Scientist: The target is acyl-coenzyme A thioesterase 13 from Rhabditida: MQVKPLTASSERIVCEMVVGPGHVNAKGTLHGGQTASLTDIITARAVGLTIKDQAMASIELSVSYFLPVSLGDVIEITAYVLKLGRNVAFTEAEFRRRSDGKLAAKGRHTLAILPKQPKSDGAKIAQY

The starting design is a 63-residue minibinder: MTQAEKEAKFRRDSKQAYKDYIQSVKDVYRLNPGLAKDEKATMVEWIYENYLGEMRRLRALLN

A model of the two together, with the target as the first chain:
Amino acid sequence: MQVKPLTASSERIVCEMVVGPGHVNAKGTLHGGQTASLTDIITARAVGLTIKDQAMASIELSVSYFLPVSLGDVIEITAYVLKLGRNVAFTEAEFRRRSDGKLAAKGRHTLAILPKQPKSDGAKIAQY
Amino acid sequence: MTQAEKEAKFRRDSKQAYKDYIQSVKDVYRLNPGLAKDEKATMVEWIYENYLGEMRRLRALLN
Repeated sequence: MQVKPLTASSERIVCEMVVGPGHVNAKGTLHGGQTASLTDIITARAVGLTIKDQAMASIELSVSYFLPVSLGDVIEITAYVLKLGRNVAFTEAEFRRRSDGKLAAKGRHTLAILPKQPKSDGAKIAQY
Repeated sequence: MTQAEKEAKFRRDSKQAYKDYIQSVKDVYRLNPGLAKDEKATMVEWIYENYLGEMRRLRALLN
């Protein structure tokens, strides 16, 4: 099961995912690690609507968990670009259960925006 | 599960994956009328990547 992007703007992407068997722990609820991975991926995609041809690297990733999300639930995932600087992006993701609209988790992700790399045929490297 | 059952499931799931892909693309255009053309294309590319990933997963289950 895959994350489905729905709407976007310069500061936000809204996605959804159906929680499937591969996403859950033994209790049938969404793994906290899966939520952290989704935070990483989806916030990077939100920055990527604006920032092109530059690599990004995680500086900090954190998640707070509030409510369980059950197998078969649809989770609505909203990634916000809170601040986009030249070298750093500050982002956040909210995880809402579609069934009752309640916030189940919130993630934050700080990304380094790395300088553009030379093309590969420019691989004549200064030796030091 | 028998090989015949695996093949029948693969055909059903592949058909559904393609329908989901097409519907997701339609949803991007319907839900984002004011989004720039290159940004819509970026979202559509993400949806296509998801579809390819799902097809790889389905093929793996067939074997």

Where does it sit?

Colleague: Two binder helices and their connecting loop cover the target's N-terminal stretch, Q2 to A8, neighbouring strand residues I13 and C15, and a patch including R45, L49 and K52. Every structure and outcome here is predicted, and none is measured.

Scientist: What does N50I do? That residue, in the binder's second helix, touches target Q2 and hydrogen-bonds to the V3 backbone.

Colleague: It is expected to help greatly, and this mutant becomes the parent. I50 rests against target P5, whose nonpolar ring probably rewards a hydrophobic neighbour enough to outweigh the lost hydrogen bond.

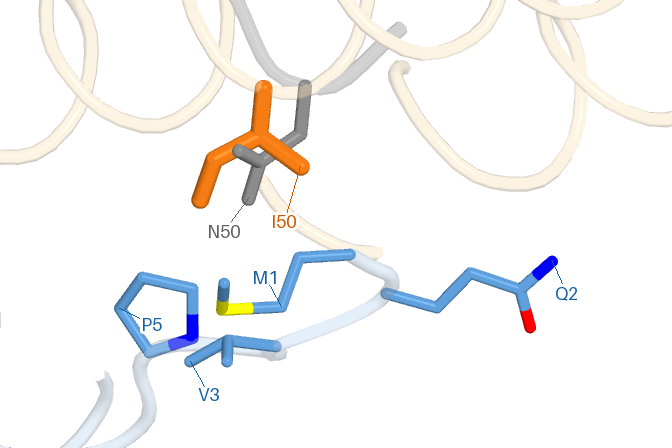
N50I near target Q2, V3 and P5, with the old side chain gray, the new one orange and target residues blue. Only one of the repeated predictions is pictured each time, with dashes for its possible hydrogen bonds; the text counts only contacts that most of the models share.

Scientist: And D27E with L35Q? D27, in the first helix, salt-bridges target K4, while L35 in the loop touches target A8.

Colleague: Together they are expected to hurt badly, leaving no reliable placement. A longer acid may fit K4 poorly, or glutamine may be too polar beside A8.

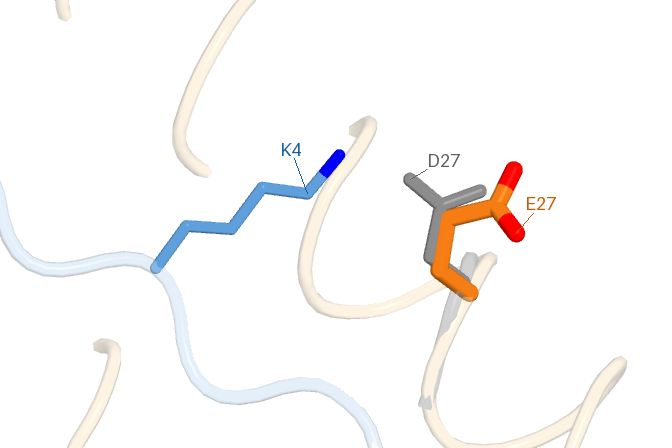
D27E overlaid on the parent's pose, near target K4.

Scientist: What about E39N, in the second helix, where glutamate only grazes target L49?

Colleague: Expect it to hurt severely. The model cannot place this mutant confidently, which so faint a contact does not explain.

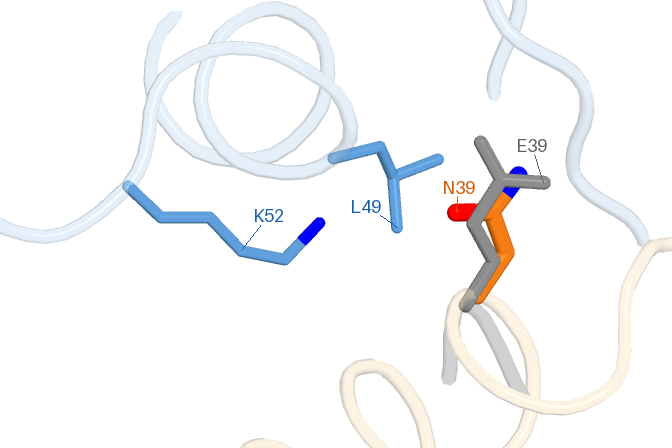
E39N overlaid on the parent's pose, near target L49 and K52.

Scientist: How about Y29R with T42M? Y29, in the first helix, has no lasting target contact, and T42, in the second, leans on target L49.

Colleague: The pair is expected to help, so both mutations carry forward. R29 stays off the target and M42 keeps the L49 contact. Binder V28 now meets target P5 and L6, and binder E39 settles against L49. The fit may be closer overall, but neither mutation can take sole credit.

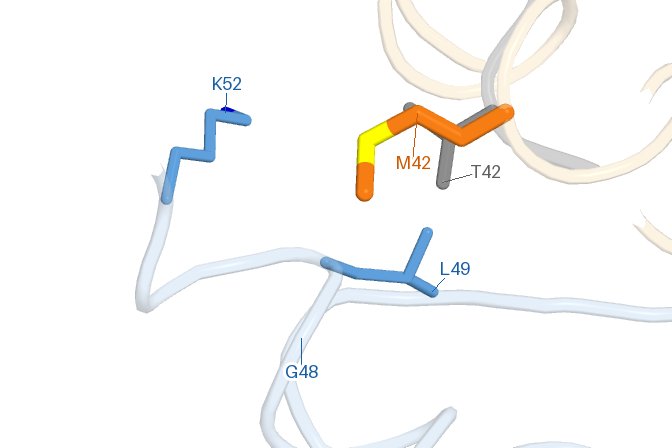
T42M near target G48, L49 and K52.

Scientist: Suppose E39N comes with W46F. E39 now touches target L49, and W46, in the second helix, nestles among target P5, I13, C15, I42 and R45.

Colleague: That is expected to hurt heavily, with no dependable pose. E39N did likewise alone, so this says little about phenylalanine.

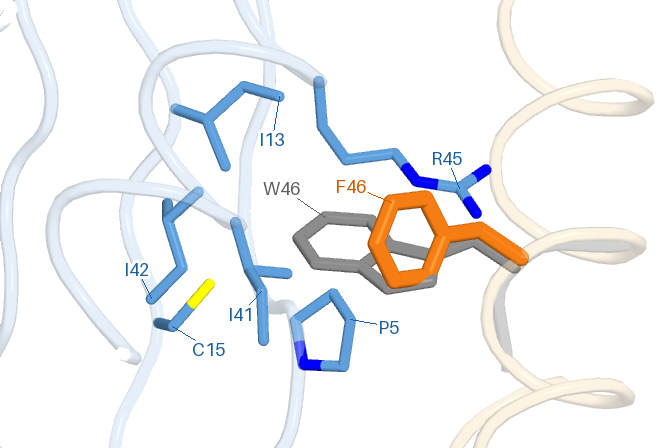
W46F overlaid on the parent's pose, among target P5, I13, C15, I42 and R45.

Scientist: Then what of W46F with V28F, changing that same tryptophan and the first-helix valine against target P5 and L6?

Colleague: They are expected to make little difference, and the parent stays. F46 touches target P5, I41 and R45 but loses I13, C15 and I42. F28 extends to target T7 and A8, and binder M43 picks up P5 and L49. Gains there may offset the smaller ring at 46.

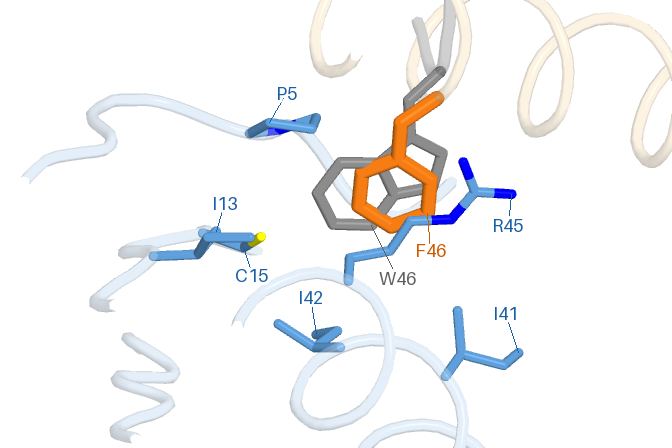
W46F among target P5, I13, C15, I41, I42 and R45.

Scientist: How do I47V and I50K fare? Both isoleucines sit in the second helix against target P5, and I50 also touches V3.

Colleague: They are expected to hurt a great deal. V47 retains P5, but K50 leaves it to lie along target Q2, V3 and K4. Binder V28 loses target L6, and binder E54 loses Q2. Thinner hydrophobic cover on P5 is a plausible cause, as is a positive charge near K4.

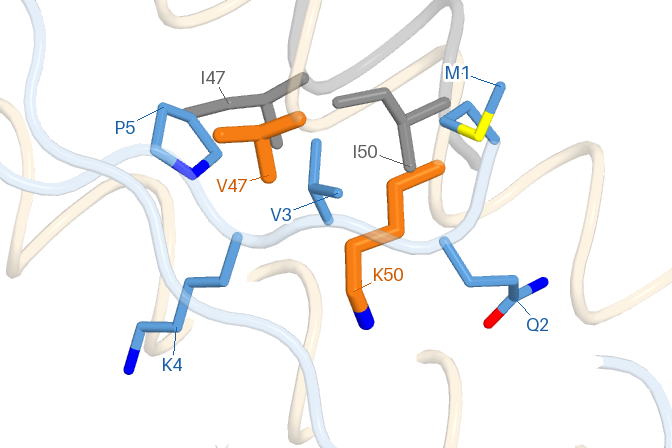
I50K and I47V near target Q2, V3, K4 and P5.

Scientist: And E39N with I47M, where the parent's residues touch target L49 and P5 respectively?

Colleague: This mutant is expected to hurt badly, and its placement is uncertain. With E39N present, methionine cannot be judged separately.

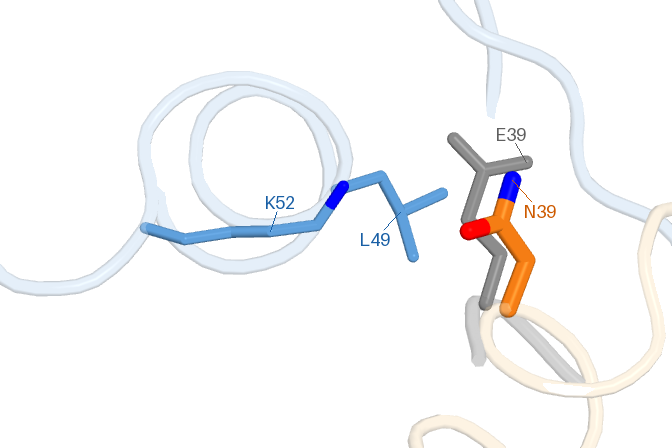
E39N overlaid on the parent's pose, near target L49 and K52.

Scientist: What happens with E39Q and M42D? Both old side chains lie against target L49.

Colleague: These are expected to help, giving a new parent. Q39 still touches L49 and hydrogen-bonds to its backbone and to target S10. D42 forms a salt bridge with target K52, and binder M43 gains L49. Glutamine can donate hydrogen bonds where glutamate cannot, and an acid complements lysine, so either or both could contribute.

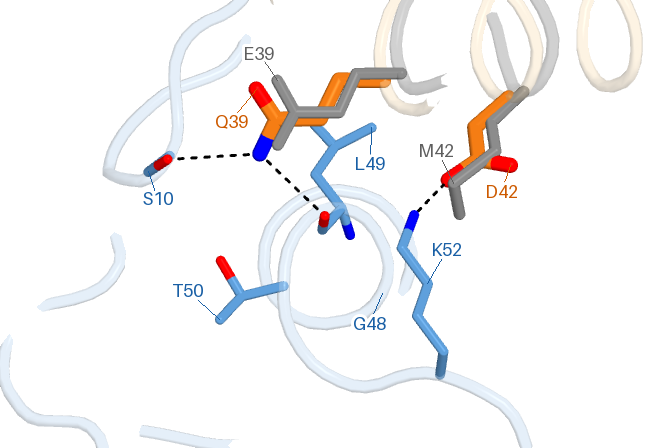
E39Q and M42D near target S10, L49 and K52.

Scientist: What about Q39N with W46F? That alters the link to target S10 and L49, plus the tryptophan reaching I13, C15 and I42.

Colleague: The combination is expected to hurt. N39 keeps L49 and hydrogen-bonds to target K52 but misses S10, while F46 again loses I13, C15 and I42. Binder D38 also loses a salt bridge to K52, and binder M43 loses L49. Both replacements may simply be too short.

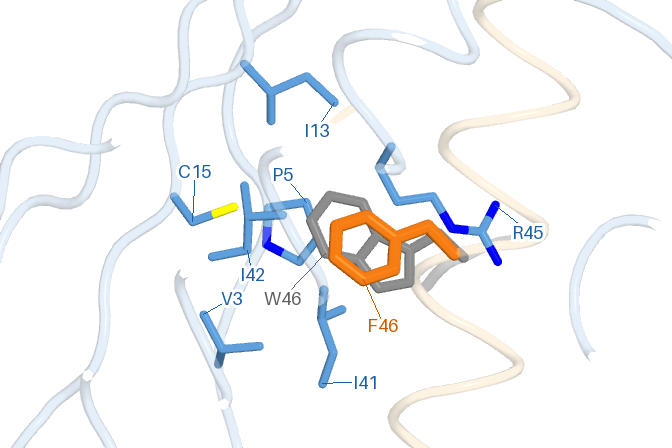
W46F among target P5, I13, C15, I41, I42 and R45.

Scientist: And N32D? This binder loop residue touches target T7 and hydrogen-bonds to the backbone of L6 and A8.

Colleague: Though nearly identical in shape, aspartate is expected to hurt severely, and no credible pose emerges. Asparagine both donates and accepts hydrogen bonds. Aspartate's side chain only accepts them, and would probably put a charge against a backbone carbonyl.

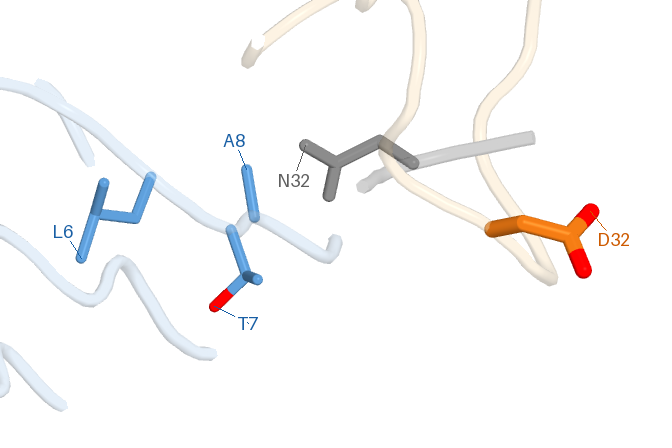
N32D overlaid on the parent's pose, near target L6, T7 and A8.

Scientist: What if N32D, at that backbone contact, is paired with D42E, at the salt bridge to target K52?

Colleague: Again the mutant is expected to hurt greatly and cannot be placed reliably. N32D alone suffices for that, leaving the longer acid's effect unknown.

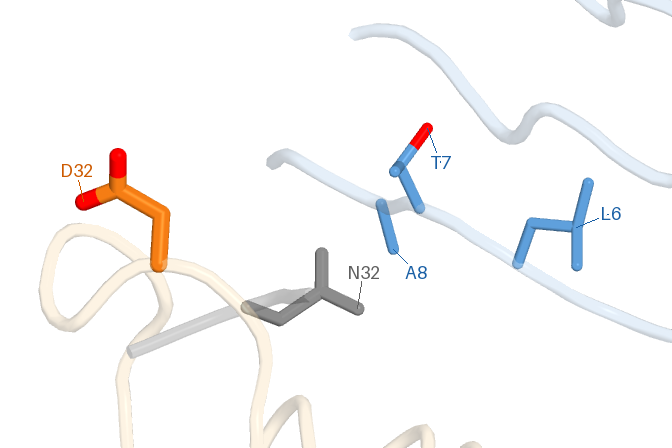
N32D overlaid on the parent's pose, beside target L6, T7 and A8.

Scientist: How about S24N and L31P in the first helix? S24 touches target K4, and L31 touches target L6.

Colleague: Expect them to hurt heavily, with the pose left in doubt. Proline may distort the helix just before binder N32, besides removing leucine's packing, though S24N could share the blame.

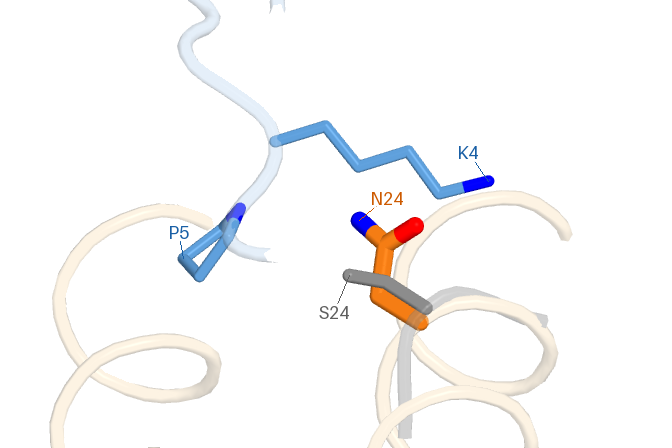
S24N overlaid on the parent's pose, near target K4 and P5.

Scientist: And S24E with W46E, replacing the serine beside target K4 and the tryptophan among P5, I13 and their neighbours?

Colleague: They are expected to hurt badly, and the binder adopts a different pose. E24 hydrogen-bonds to the backbone of target R86 and N87 and touches N87 and V88, while E46 meets target I59. The largely hydrophobic pocket that held tryptophan probably disfavors a charge.

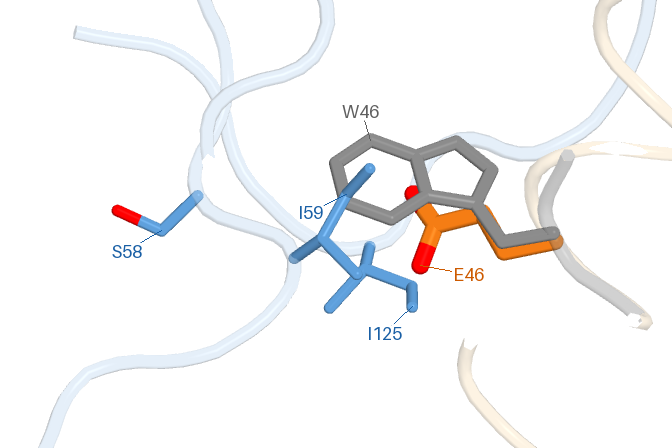
W46E near target S58, I59 and I125, with the parent laid onto the new pose.

Scientist: What do Q39W and I50W do? Q39 bonds to target S10 and L49, and I50 covers target V3 and P5.

Colleague: This pair is expected to hurt greatly. W39 lies against target S9, S10, L49 and T50 without glutamine's hydrogen bonds, and W50 moves to Q2 and K4. Binder M43 gains target P5 and T7, and binder S24 trades packing on K4 for a hydrogen bond, but binder D27 loses K4 altogether. The bulky rings may push the interface out of alignment.

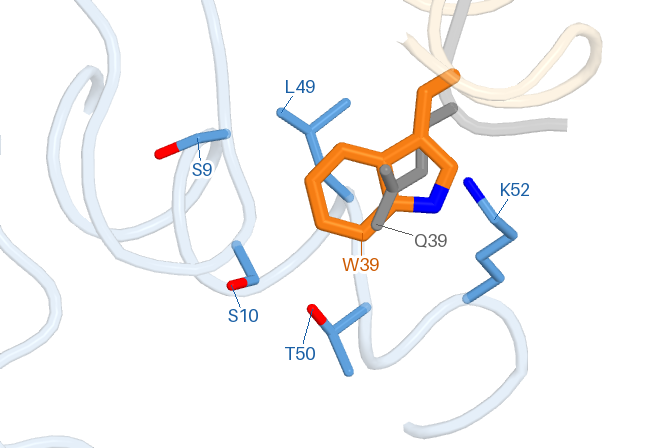
Q39W near target S9, S10, L49 and T50.

Scientist: And R57Y, late in the second helix, where arginine just brushes target Q2?

Colleague: It is expected to hurt severely. Y57 has no persistent target contact, and binder S24 slips off target K4. Such small changes do not account for the size of the effect.

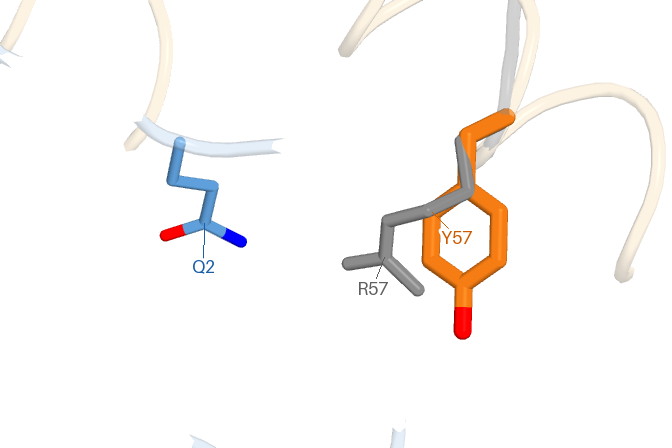
R57Y near target Q2.

Scientist: Which design comes out best overall?

Colleague: The one carrying N50I, Y29R, E39Q and T42D, the last by way of methionine. It has a confidently modelled interface and is predicted to be far better than the start: MTQAEKEAKFRRDSKQAYKDYIQSVKDVRRLNPGLAKDQKADMVEWIYEIYLGEMRRLRALLN

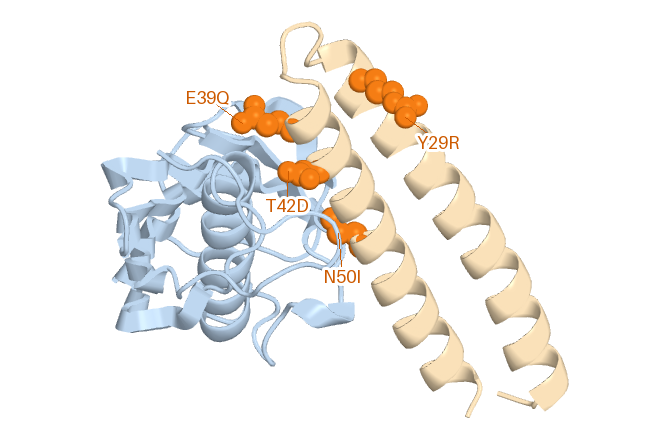
The whole final complex, with the target pale blue, the binder pale orange and side chains that differ from the start as orange spheres.

Scientist: So what does this target want from a binder?

Colleague: The predictions favor hydrophobic cover around target P5, from binder V28, I47 and especially I50, with W46 reaching I13, C15 and I42. Binder L31, L35 and M43 extend that cover to target L6, A8 and L49. Neutral amides suit the backbone contacts: binder N32 for target L6 and A8, and binder Q39 for L49, along with S10. Acids face the target's positive charges, with D27 at K4, D38 and D42 at K52, and E49 at R45.

The clearest binder mutations to avoid are N32D, R57Y and asparagine at 39. Charge at 46 or 50, tryptophan at 39 or 50, and proline at 31 also look unfavorable, though each appears only alongside another mutation. Phenylalanine at 46 breaks even only when paired with V28F.